# Antibody variants against a HicB family antitoxin

The target is a type II toxin-antitoxin system HicB family antitoxin from Dyadobacter.

Target sequence: MKKPKIVLEVIKEEDGFSAIADIDDKFIGTQGDNMDELKQNILEVVNLTFSEDGFTYSIDEIELRLPIEKPETLLH

Starting Fv, numbered sequentially along its heavy (H:) and light (L:) chains: VH: QVQLVQSGAEVKKPGASVKVSCKASGYTFTNSYMHWVRQAPGQGLEWMGRINANNGNTKYAPRLQDRVTMTRDTSTSTVYMELSSLRSEDTAVYYCARSYFSLPRSMDYWGQGTTVTVSS VL: DVVMTQSPLSLPVTLGQPASISCKSSQSLQLTKLRSMLNWFQQRPGQSPRRLIYEASKRDSGVPDRFSGSGSGTDFTLKISRVEAEDVGVYYCMQGRHSRPTFGQGTRLEIK

Computed backbone of the complex, before any changes:
Amino acid sequence: MKKPKIVLEVIKEEDGFSAIADIDDKFIGTQGDNMDELKQNILEVVNLTFSEDGFTYSIDEIELRLPIEKPETLLH
Amino acid sequence: QVQLVQSGAEVKKPGASVKVSCKASGYTFTNSYMHWVRQAPGQGLEWMGRINANNGNTKYAPRLQDRVTMTRDTSTSTVYMELSSLRSEDTAVYYCARSYFSLPRSMDYWGQGTTVTVSS
Amino acid sequence: DVVMTQSPLSLPVTLGQPASISCKSSQSLQLTKLRSMLNWFQQRPGQSPRRLIYEASKRDSGVPDRFSGSGSGTDFTLKISRVEAEDVGVYYCMQGRHSRPTFGQGTRLEIK
């Protein structure tokens, strides 16, 4: 099994953030009150999810797709 | 075998404080939030707040934020909820409930509840 | 806060008959197009709540298949296909999409 590339979509919440992805039939979802907490929780969830497959990730190996303030995107 | 075991019932006078514990076992304590939810007699469920068991960060319901404090001890896998300046309307069953980081805000496991009675 | 509104608040049902409980939220509960962060809990008399349904329609382990959840967005339904005596209790919906979890008022299911 090839080591998956991890890309999470970050969602801005009223008082925090969520991060989500569907990767190799696995859903990854977590949250944090701020970006530092979000990154910490992401790292723990990703490594928990993929440890059975023999993979270990550092935060540098995980791409976060941050919210982009574009009118068209934000309206829908 | 996820288990959340809470401390025993408490009887308090108005103006006192109460500290309820919730000991977790059967899972990785630091990969979760712990929520506190209370239920007054005959009433519904009221969310009080939660703590990130990993870093200790808290978020409280606005109605309670000046009276509630949540802490955790990672060495014993235990969360504490302290409610100060007790009033008769704080009489309730207090529950802890887990939300694992991998499923946001789901409260998939609950403690057995701790009855707190506030009476003069 | 997201307001969760349940109906009915009291639900008397004859044993063996179906039951249906509605839950409406003041805001969308979609985390993704396919994932609604709506939970259903059962609280039997004298017990702590037990999660029955997560993500609107997914049953927890050990929950009988006579329980089913449906809906998306702001409108959700819990159904019990054939009510049994052990189903007596209060049922709560809860949203887990937004920052502070909020519960419906509860629906008391009773055998008439």
């Amino acid at each position: 099994m090839k080591k998956p590339k991890i890309v999470l979509e970050v969602i801005k919440e009223e008082d925090g953030f969520s991060a989500i992805a569907d990767i190799d039939d696995k859903f990854i979802g977590t949250q944090g009150d701020n970006m530092d907490e979000l990154k910490q929780n992401i790292l723990e969830v990703v490594n928990l999810t993929f440890s059975e497959d023999g993979f270990t990730y550092s935060i540098d190996e995980i791409e976060l797709r941050l919210p982009i303030e574009k009118p068209e995107t934000l309206l829908h | 075998q996820v288990q959340l075991v809470q401390s025993g019932a408490e009887v308090k006078k108005p103006g006192a404080s109460v500290k309820v514990s919730c000991k977790a076992s059967g899972y990785t304590f630091t990969n979760s939030y712990m929520h506190w939810v209370r239920q007054a007699p005959g009433q519904g469920l009221e969310w009080m707040g939660r703590i990130n068991a990993n870093n200790g960060n808290t978020k409280y319901a606005p109605r309670l934020q000046d009276r509630v404090t949540m802490t955790r001890d990672t060495s014993t896998s235990t969360v504490y909820m302290e409610l100060s300046s007790l009033r008769s309307e704080d009489t309730a069953v207090y529950y802890c409930a887990r939300s694992y980081f991998s499923l946001p805000r789901s409260m998939d496991y609950w403690g057995q509840g701790t009855t707190v009675t506030v009476s003069s | 806060d997201v307001v969760m509104t349940q109906s009915p608040l009291s639900l008397p049902v004859t044993l063996g008959q179906p039951a249906s409980i509605s839950c409406k939220s003041s805001q969308s509960l979609q985390l993704t197009k396919l994932r609604s962060m709506l939970n259903w809990f059962q609280q039997r008399p004298g017990q702590s709540p037990r999660r029955l349904i997560y993500e609107a329609s997914k049953r927890d382990s050990g929950v009988p298949d006579r329980f089913s959840g449906s809906g998306s967005g702001t409108d959700f339904t819990l159904k019990i296909s054939r009510v049994e005596a052990e189903d007596v209790g209060v049922y709560y919906c809860m949203q887990g999409r937004h920052s502070r979890p909020t519960f419906g008022q509860g629906t008391r299911l009773e055998i008439k």

All structures and changes in binding described here are computational predictions, not measurements.

## Around CDR-H1 and CDR-L1

Trial 1. What does H:Y33W + L:L31W do? H:Tyr33 rests on target Gln31 and hydrogen-bonds to Glu37 and Asn41, while L:Leu31 lies against target Ile20.

Prediction: It ranks about the same, so the start remains the baseline. L:Trp31 spreads across the target's strands, including Phe27, while H:Trp33 meets Glu37 without the tyrosine's hydrogen bonds. Gain and loss may cancel.

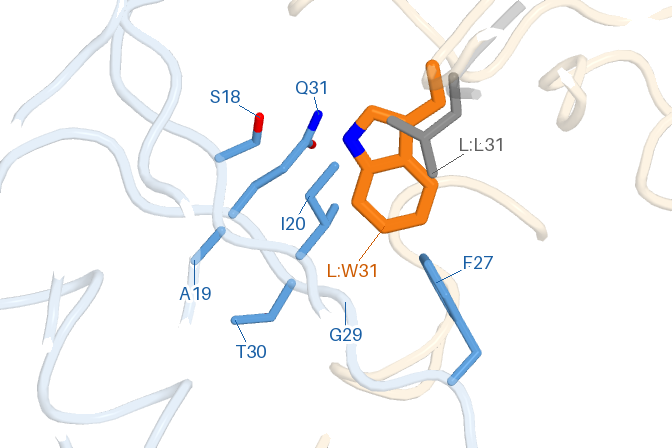
L:L31W near target Ser18, Ile20 and Phe27, with the old side chain gray, the new one orange and target residues blue. In every panel, a dashed line is a polar contact in that particular model; the text follows the consensus of the predictions, so the two can differ.

Trial 2. How does H:Y33L + L:R100H fare? It replaces the same tyrosine and an arginine that grazes target Asp15.

Prediction: The pair ranks worse, with no reliable placement on the target. Leucine cannot supply the tyrosine's hydrogen bonds, which may contribute.

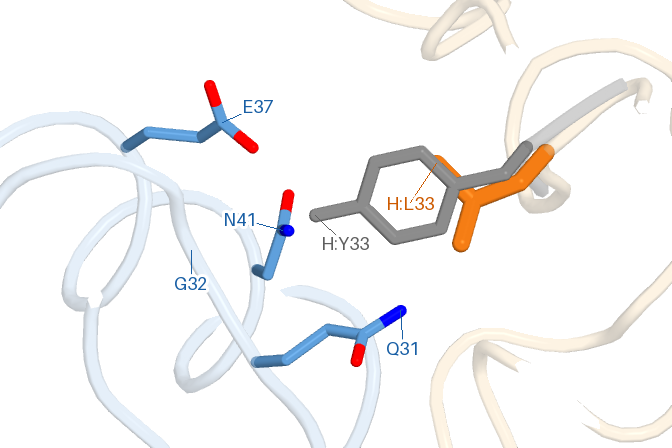
H:Y33L, overlaid on the baseline pose, near target Gln31, Glu37 and Asn41.

Trial 3. What about H:Y33T + H:T58R + H:R105H? Besides the tyrosine, this changes H:Thr58, which brushes target Asp33, and H:Arg105, which lies against and hydrogen-bonds to target Gln31.

Prediction: It ranks worse, and its contacts are uncertain. Threonine is probably too short to reach the tyrosine's partners, though any of the mutations could be responsible.

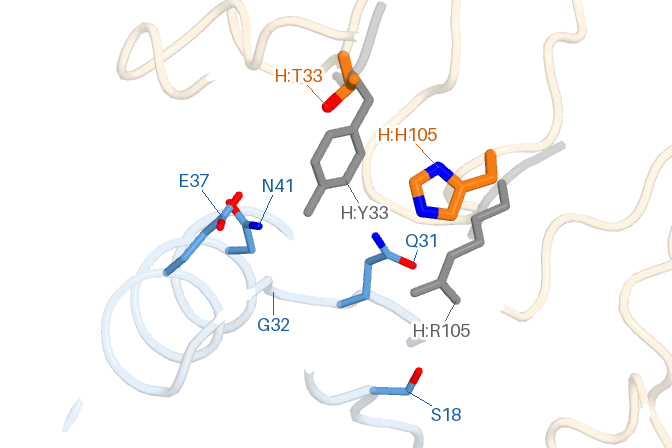
H:Y33T + H:R105H with target Gln31, Glu37 and Asn41.

Trial 4. Where does H:T30G + L:L31D land? H:Thr30 only skims target Glu44, and L:Leu31 covers Ile20.

Prediction: It ranks worse than the baseline and has no dependable pose. A charged aspartate plausibly suits the nonpolar Ile20 poorly.

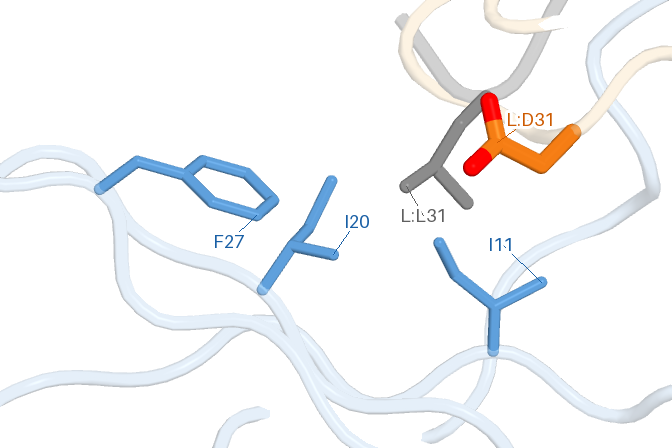
L:L31D beside target Ile11, Ile20 and Phe27.

## CDR-H2 and the target's acidic residues

Trial 5. What follows from H:R50Q + H:S102Y? H:Arg50 forms a salt bridge with target Asp33, and H:Ser102 sits against Val45 on the target's helix.

Prediction: The variant ranks worse, its placement unresolved. Glutamine gives up the charge pairing, and tyrosine may crowd the helix.

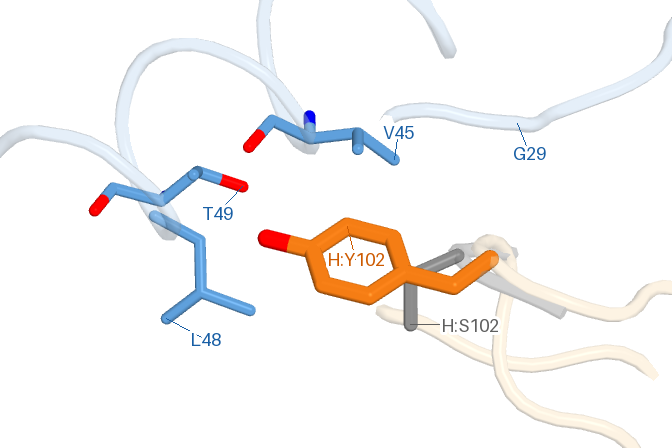
H:S102Y, overlaid on the baseline pose, near target Val45 and Leu48.

Trial 6. How does H:N54H + H:S102M compare? H:Asn54 hydrogen-bonds to target Glu44, and the serine beside Val45 changes again.

Prediction: It ranks worse. Without a trustworthy pose, a disturbed hydrogen bond and excess bulk at H:102 are only possibilities.

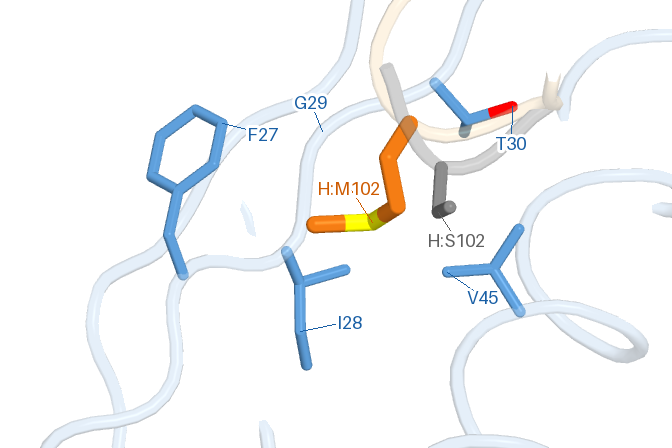
H:S102M, overlaid on the baseline pose, near target Phe27, Thr30 and Val45.

Trial 7. What happens with H:R50Y + H:F101L? H:Arg50 pairs with target Asp33, while H:Phe101 leans on target Asn41 and hydrogen-bonds through its backbone to Thr30.

Prediction: This combination ranks worse and cannot be placed with confidence. Tyrosine cannot form the salt bridge, and leucine may fit the helix less well than a ring.

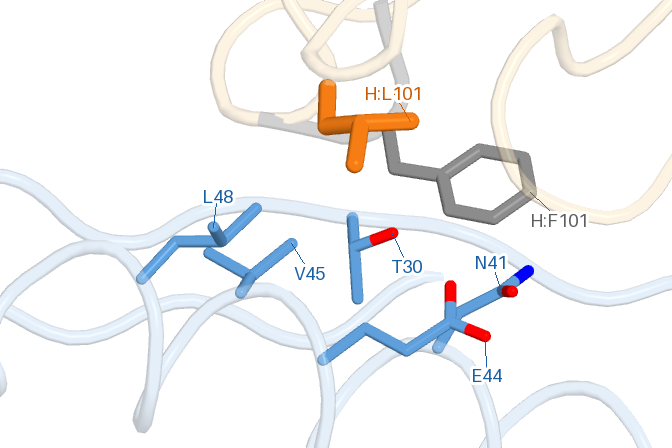
H:F101L with target Thr30, Asn41 and Glu44.

Trial 8. What is the effect of H:R50E + L:L31N? The original residues meet target Asp33 and Ile20, respectively.

Prediction: The design ranks worse, with uncertain geometry. Glutamate probably repels Asp33, and asparagine offers Ile20 little nonpolar surface. Every replacement of H:Arg50 removes its positive charge, though none is tested alone.

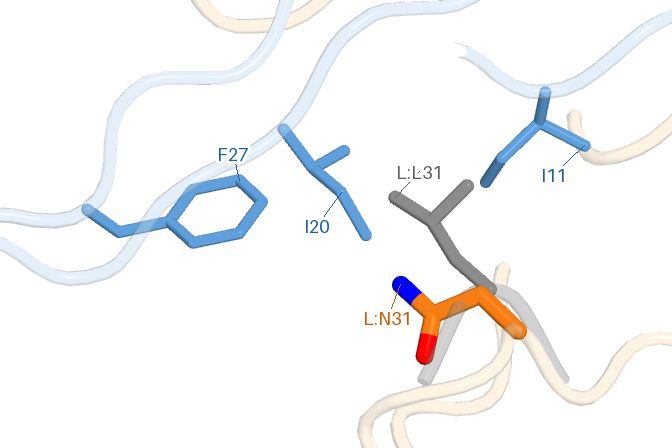
L:L31N, overlaid on the baseline pose, near target Ile11, Ile20 and Phe27.

Trial 9. And H:N57T + L:L34D? H:Asn57 hydrogen-bonds to target Glu37, whereas L:Leu34 has no consistent contact.

Prediction: It ranks worse, so the start is still the baseline. No clear pose emerges, but threonine may miss Glu37, and added negative charge may suit this acidic target poorly.

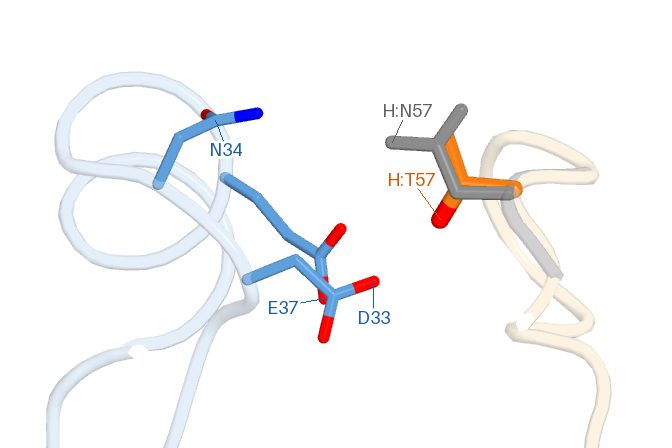
H:N57T, overlaid on the baseline pose, near target Asp33, Asn34 and Glu37.

## CDR-H3 and its neighboring loops

Trial 10. What does H:N31Y + H:Y100N change? H:Asn31 lightly touches target Glu44 and Leu48, and H:Tyr100 rests on Leu48.

Prediction: It ranks better and becomes the baseline. Neither new residue holds a steady contact, but the antibody shifts. H:Phe101 gains contact with target Gln40, L:Leu31 with Gly29 and L:Thr32 with Ile20, while hydrogen bonds from H:Asn54 to Glu44 and H:Arg105 to Gln31 disappear. The benefit may be indirect, as the contacts do not clearly explain it.

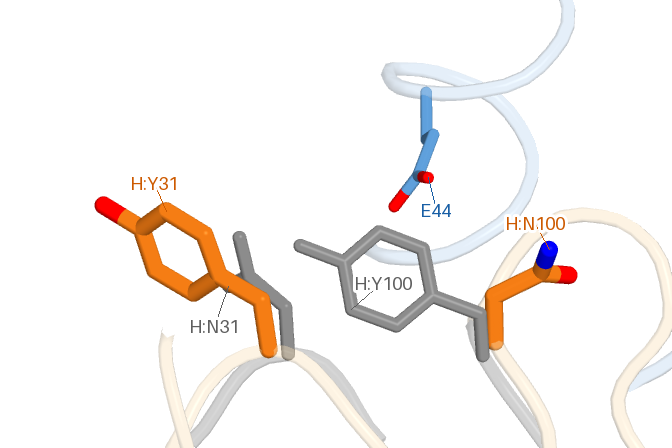
H:N31Y + H:Y100N near target Glu44, with the previous binder overlaid on the new pose.

Trial 11. How does H:Y31N + H:N57S turn out? H:Tyr31 has no stable partner, and H:Asn57 now only brushes target Asn34 and Glu37.

Prediction: Ranking better, it is carried forward. The restored H:Asn31 makes no lasting contact, and H:Ser57 just reaches Glu37. H:Tyr33 gains packing on target Glu37 and a hydrogen bond to Gln40, but H:Phe101 loses its backbone bond to Thr30, and L:Arg100 a salt bridge to Asp15. These trades leave the cause unclear.

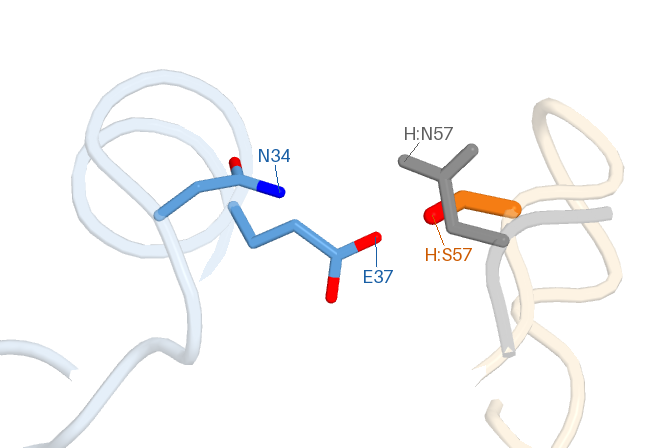
H:N57S beside target Asn34 and Glu37.

Trial 12. What comes of H:S57N + H:F101H + H:R105A? H:Ser57 skims target Glu37, H:Phe101 lies along Gln40, Asn41 and Glu44, and H:Arg105 contacts Gln31 and salt-bridges to Asp33.

Prediction: The trio ranks better and is the new baseline. In a shifted pose, H:Asn57 hydrogen-bonds to Glu37 again. H:His101 hydrogen-bonds to Asn41 and Glu44, and through its backbone to Thr30, while H:Ala105 hardly reaches Gln31. H:Leu103 gains a backbone-to-backbone bond with target Gly29, although H:Tyr33 loses its bond to Gln40 and H:Arg50 a salt bridge to Glu37. A polar ring seems well matched to this polar helix face, but its share of the gain is not isolated.

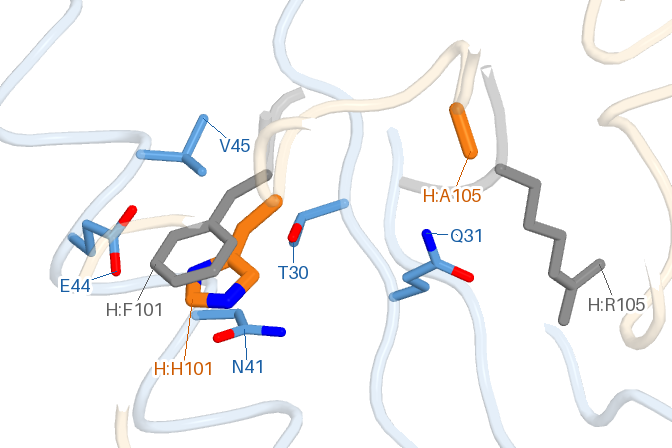
H:F101H + H:R105A near target Thr30, Gln31, Asn41 and Glu44, with the previous binder overlaid on the new pose.

Trial 13. Where does H:N52R + H:L103A stand? H:Asn52 grazes target Glu37 and Asn41. H:Leu103 covers target Gly29 and Thr30 and makes the backbone bond to Gly29.

Prediction: It ranks far worse and is dropped, with no credible pose. Alanine could keep the backbone bond, but leucine's packing may be what holds it in place. Arginine may also be too large at H:52.

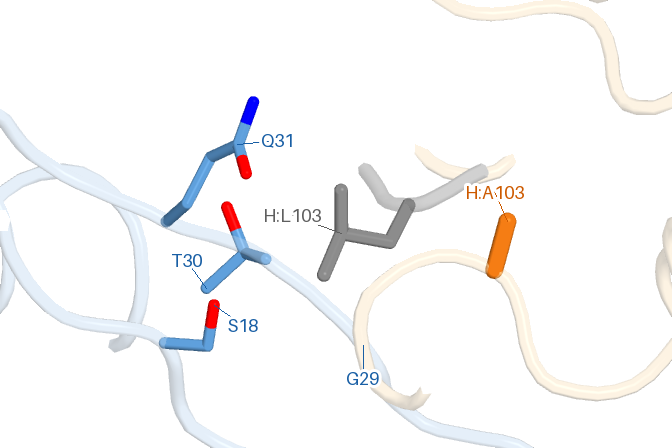
H:L103A with target Gly29, Thr30 and Gln31.

## The light chain near target Phe27

Trial 14. What about H:N31G + L:R35S? In this baseline, H:Asn31 sits against target Glu44 and L:Arg35 against Phe27.

Prediction: This pair ranks far worse, leaving the baseline unchanged. Its pose is uncertain, but both smaller residues probably give up packing, and glycine may loosen CDR-H1.

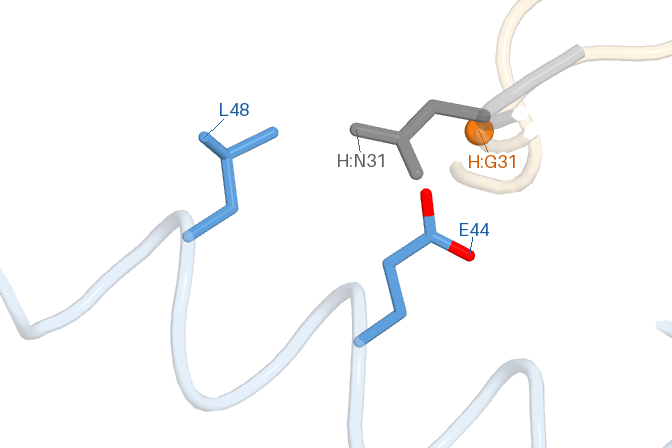
H:N31G near target Glu44 and Leu48.

Trial 15. How does L:R35I + L:S99M do? L:Arg35 lies on target Phe27, and L:Ser99 touches and hydrogen-bonds to target Asp15.

Prediction: It ranks better and is kept. L:Ile35 retains the Phe27 contact, and L:Met99 stretches over target Glu13, Asp15 and Gly16. H:Pro104 also reaches Phe27, while H:Tyr33 loses its bond to Glu37. Nonpolar packing around the aromatic ring and methionine's longer reach may both help.

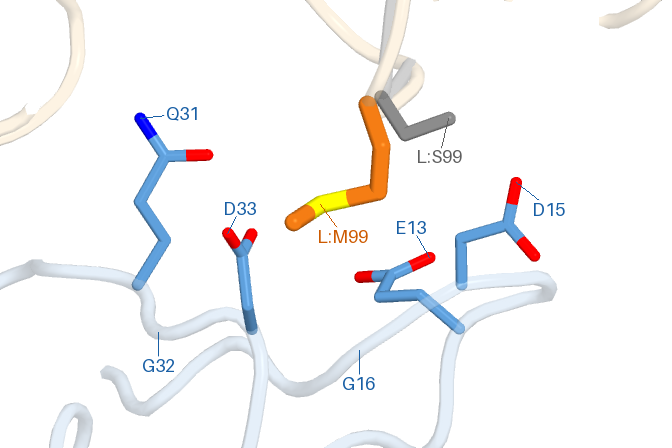
L:S99M with target Glu13, Asp15 and Gly16.

## The whole interface

The best design is that of trial 15, which ranks far better than the start and has a confidently predicted interface. It carries H:Y100N + H:F101H + H:R105A + L:R35I + L:S99M.

Its sequence: VH: QVQLVQSGAEVKKPGASVKVSCKASGYTFTNSYMHWVRQAPGQGLEWMGRINANNGNTKYAPRLQDRVTMTRDTSTSTVYMELSSLRSEDTAVYYCARSNHSLPASMDYWGQGTTVTVSS VL: DVVMTQSPLSLPVTLGQPASISCKSSQSLQLTKLISMLNWFQQRPGQSPRRLIYEASKRDSGVPDRFSGSGSGTDFTLKISRVEAEDVGVYYCMQGRHMRPTFGQGTRLEIK

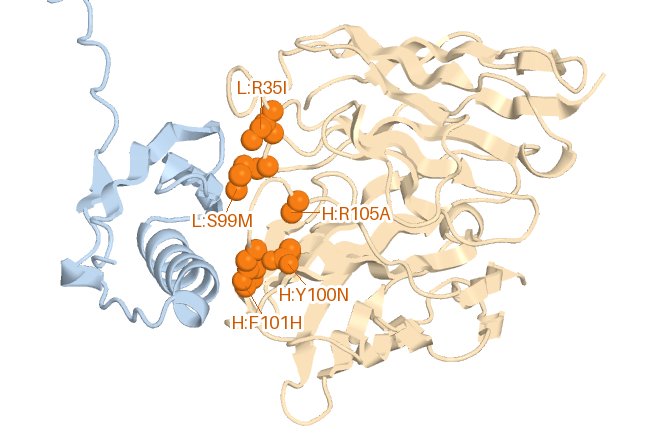
The final complex, with the target pale blue, the binder pale orange and side chains that differ from the start as orange spheres.

What does this target want from a binder? On its strands, the predictions favor nonpolar packing: H:Leu103 over Gly29 to Gln31, secured by a backbone bond, and L:Leu31, L:Ile35 and H:Pro104 around Phe27. Along its helix, they favor hydrogen-bonding side chains, with H:His101 and H:Tyr33 at Asn41 and H:Asn52 and H:Asn55 at Glu37. Its acidic residues take positive partners: H:Arg50 and H:Lys59 for Asp33, L:Arg97 for Glu13 and L:Arg100 for Asp15, with L:Met99 packed alongside.

Because the mutations come in groups, advice on single positions is tentative. The predictions lean against removing the positive charge at H:50, shrinking H:Tyr33 or H:Leu103, enlarging H:Ser102, and putting small polar residues at L:31 or L:35.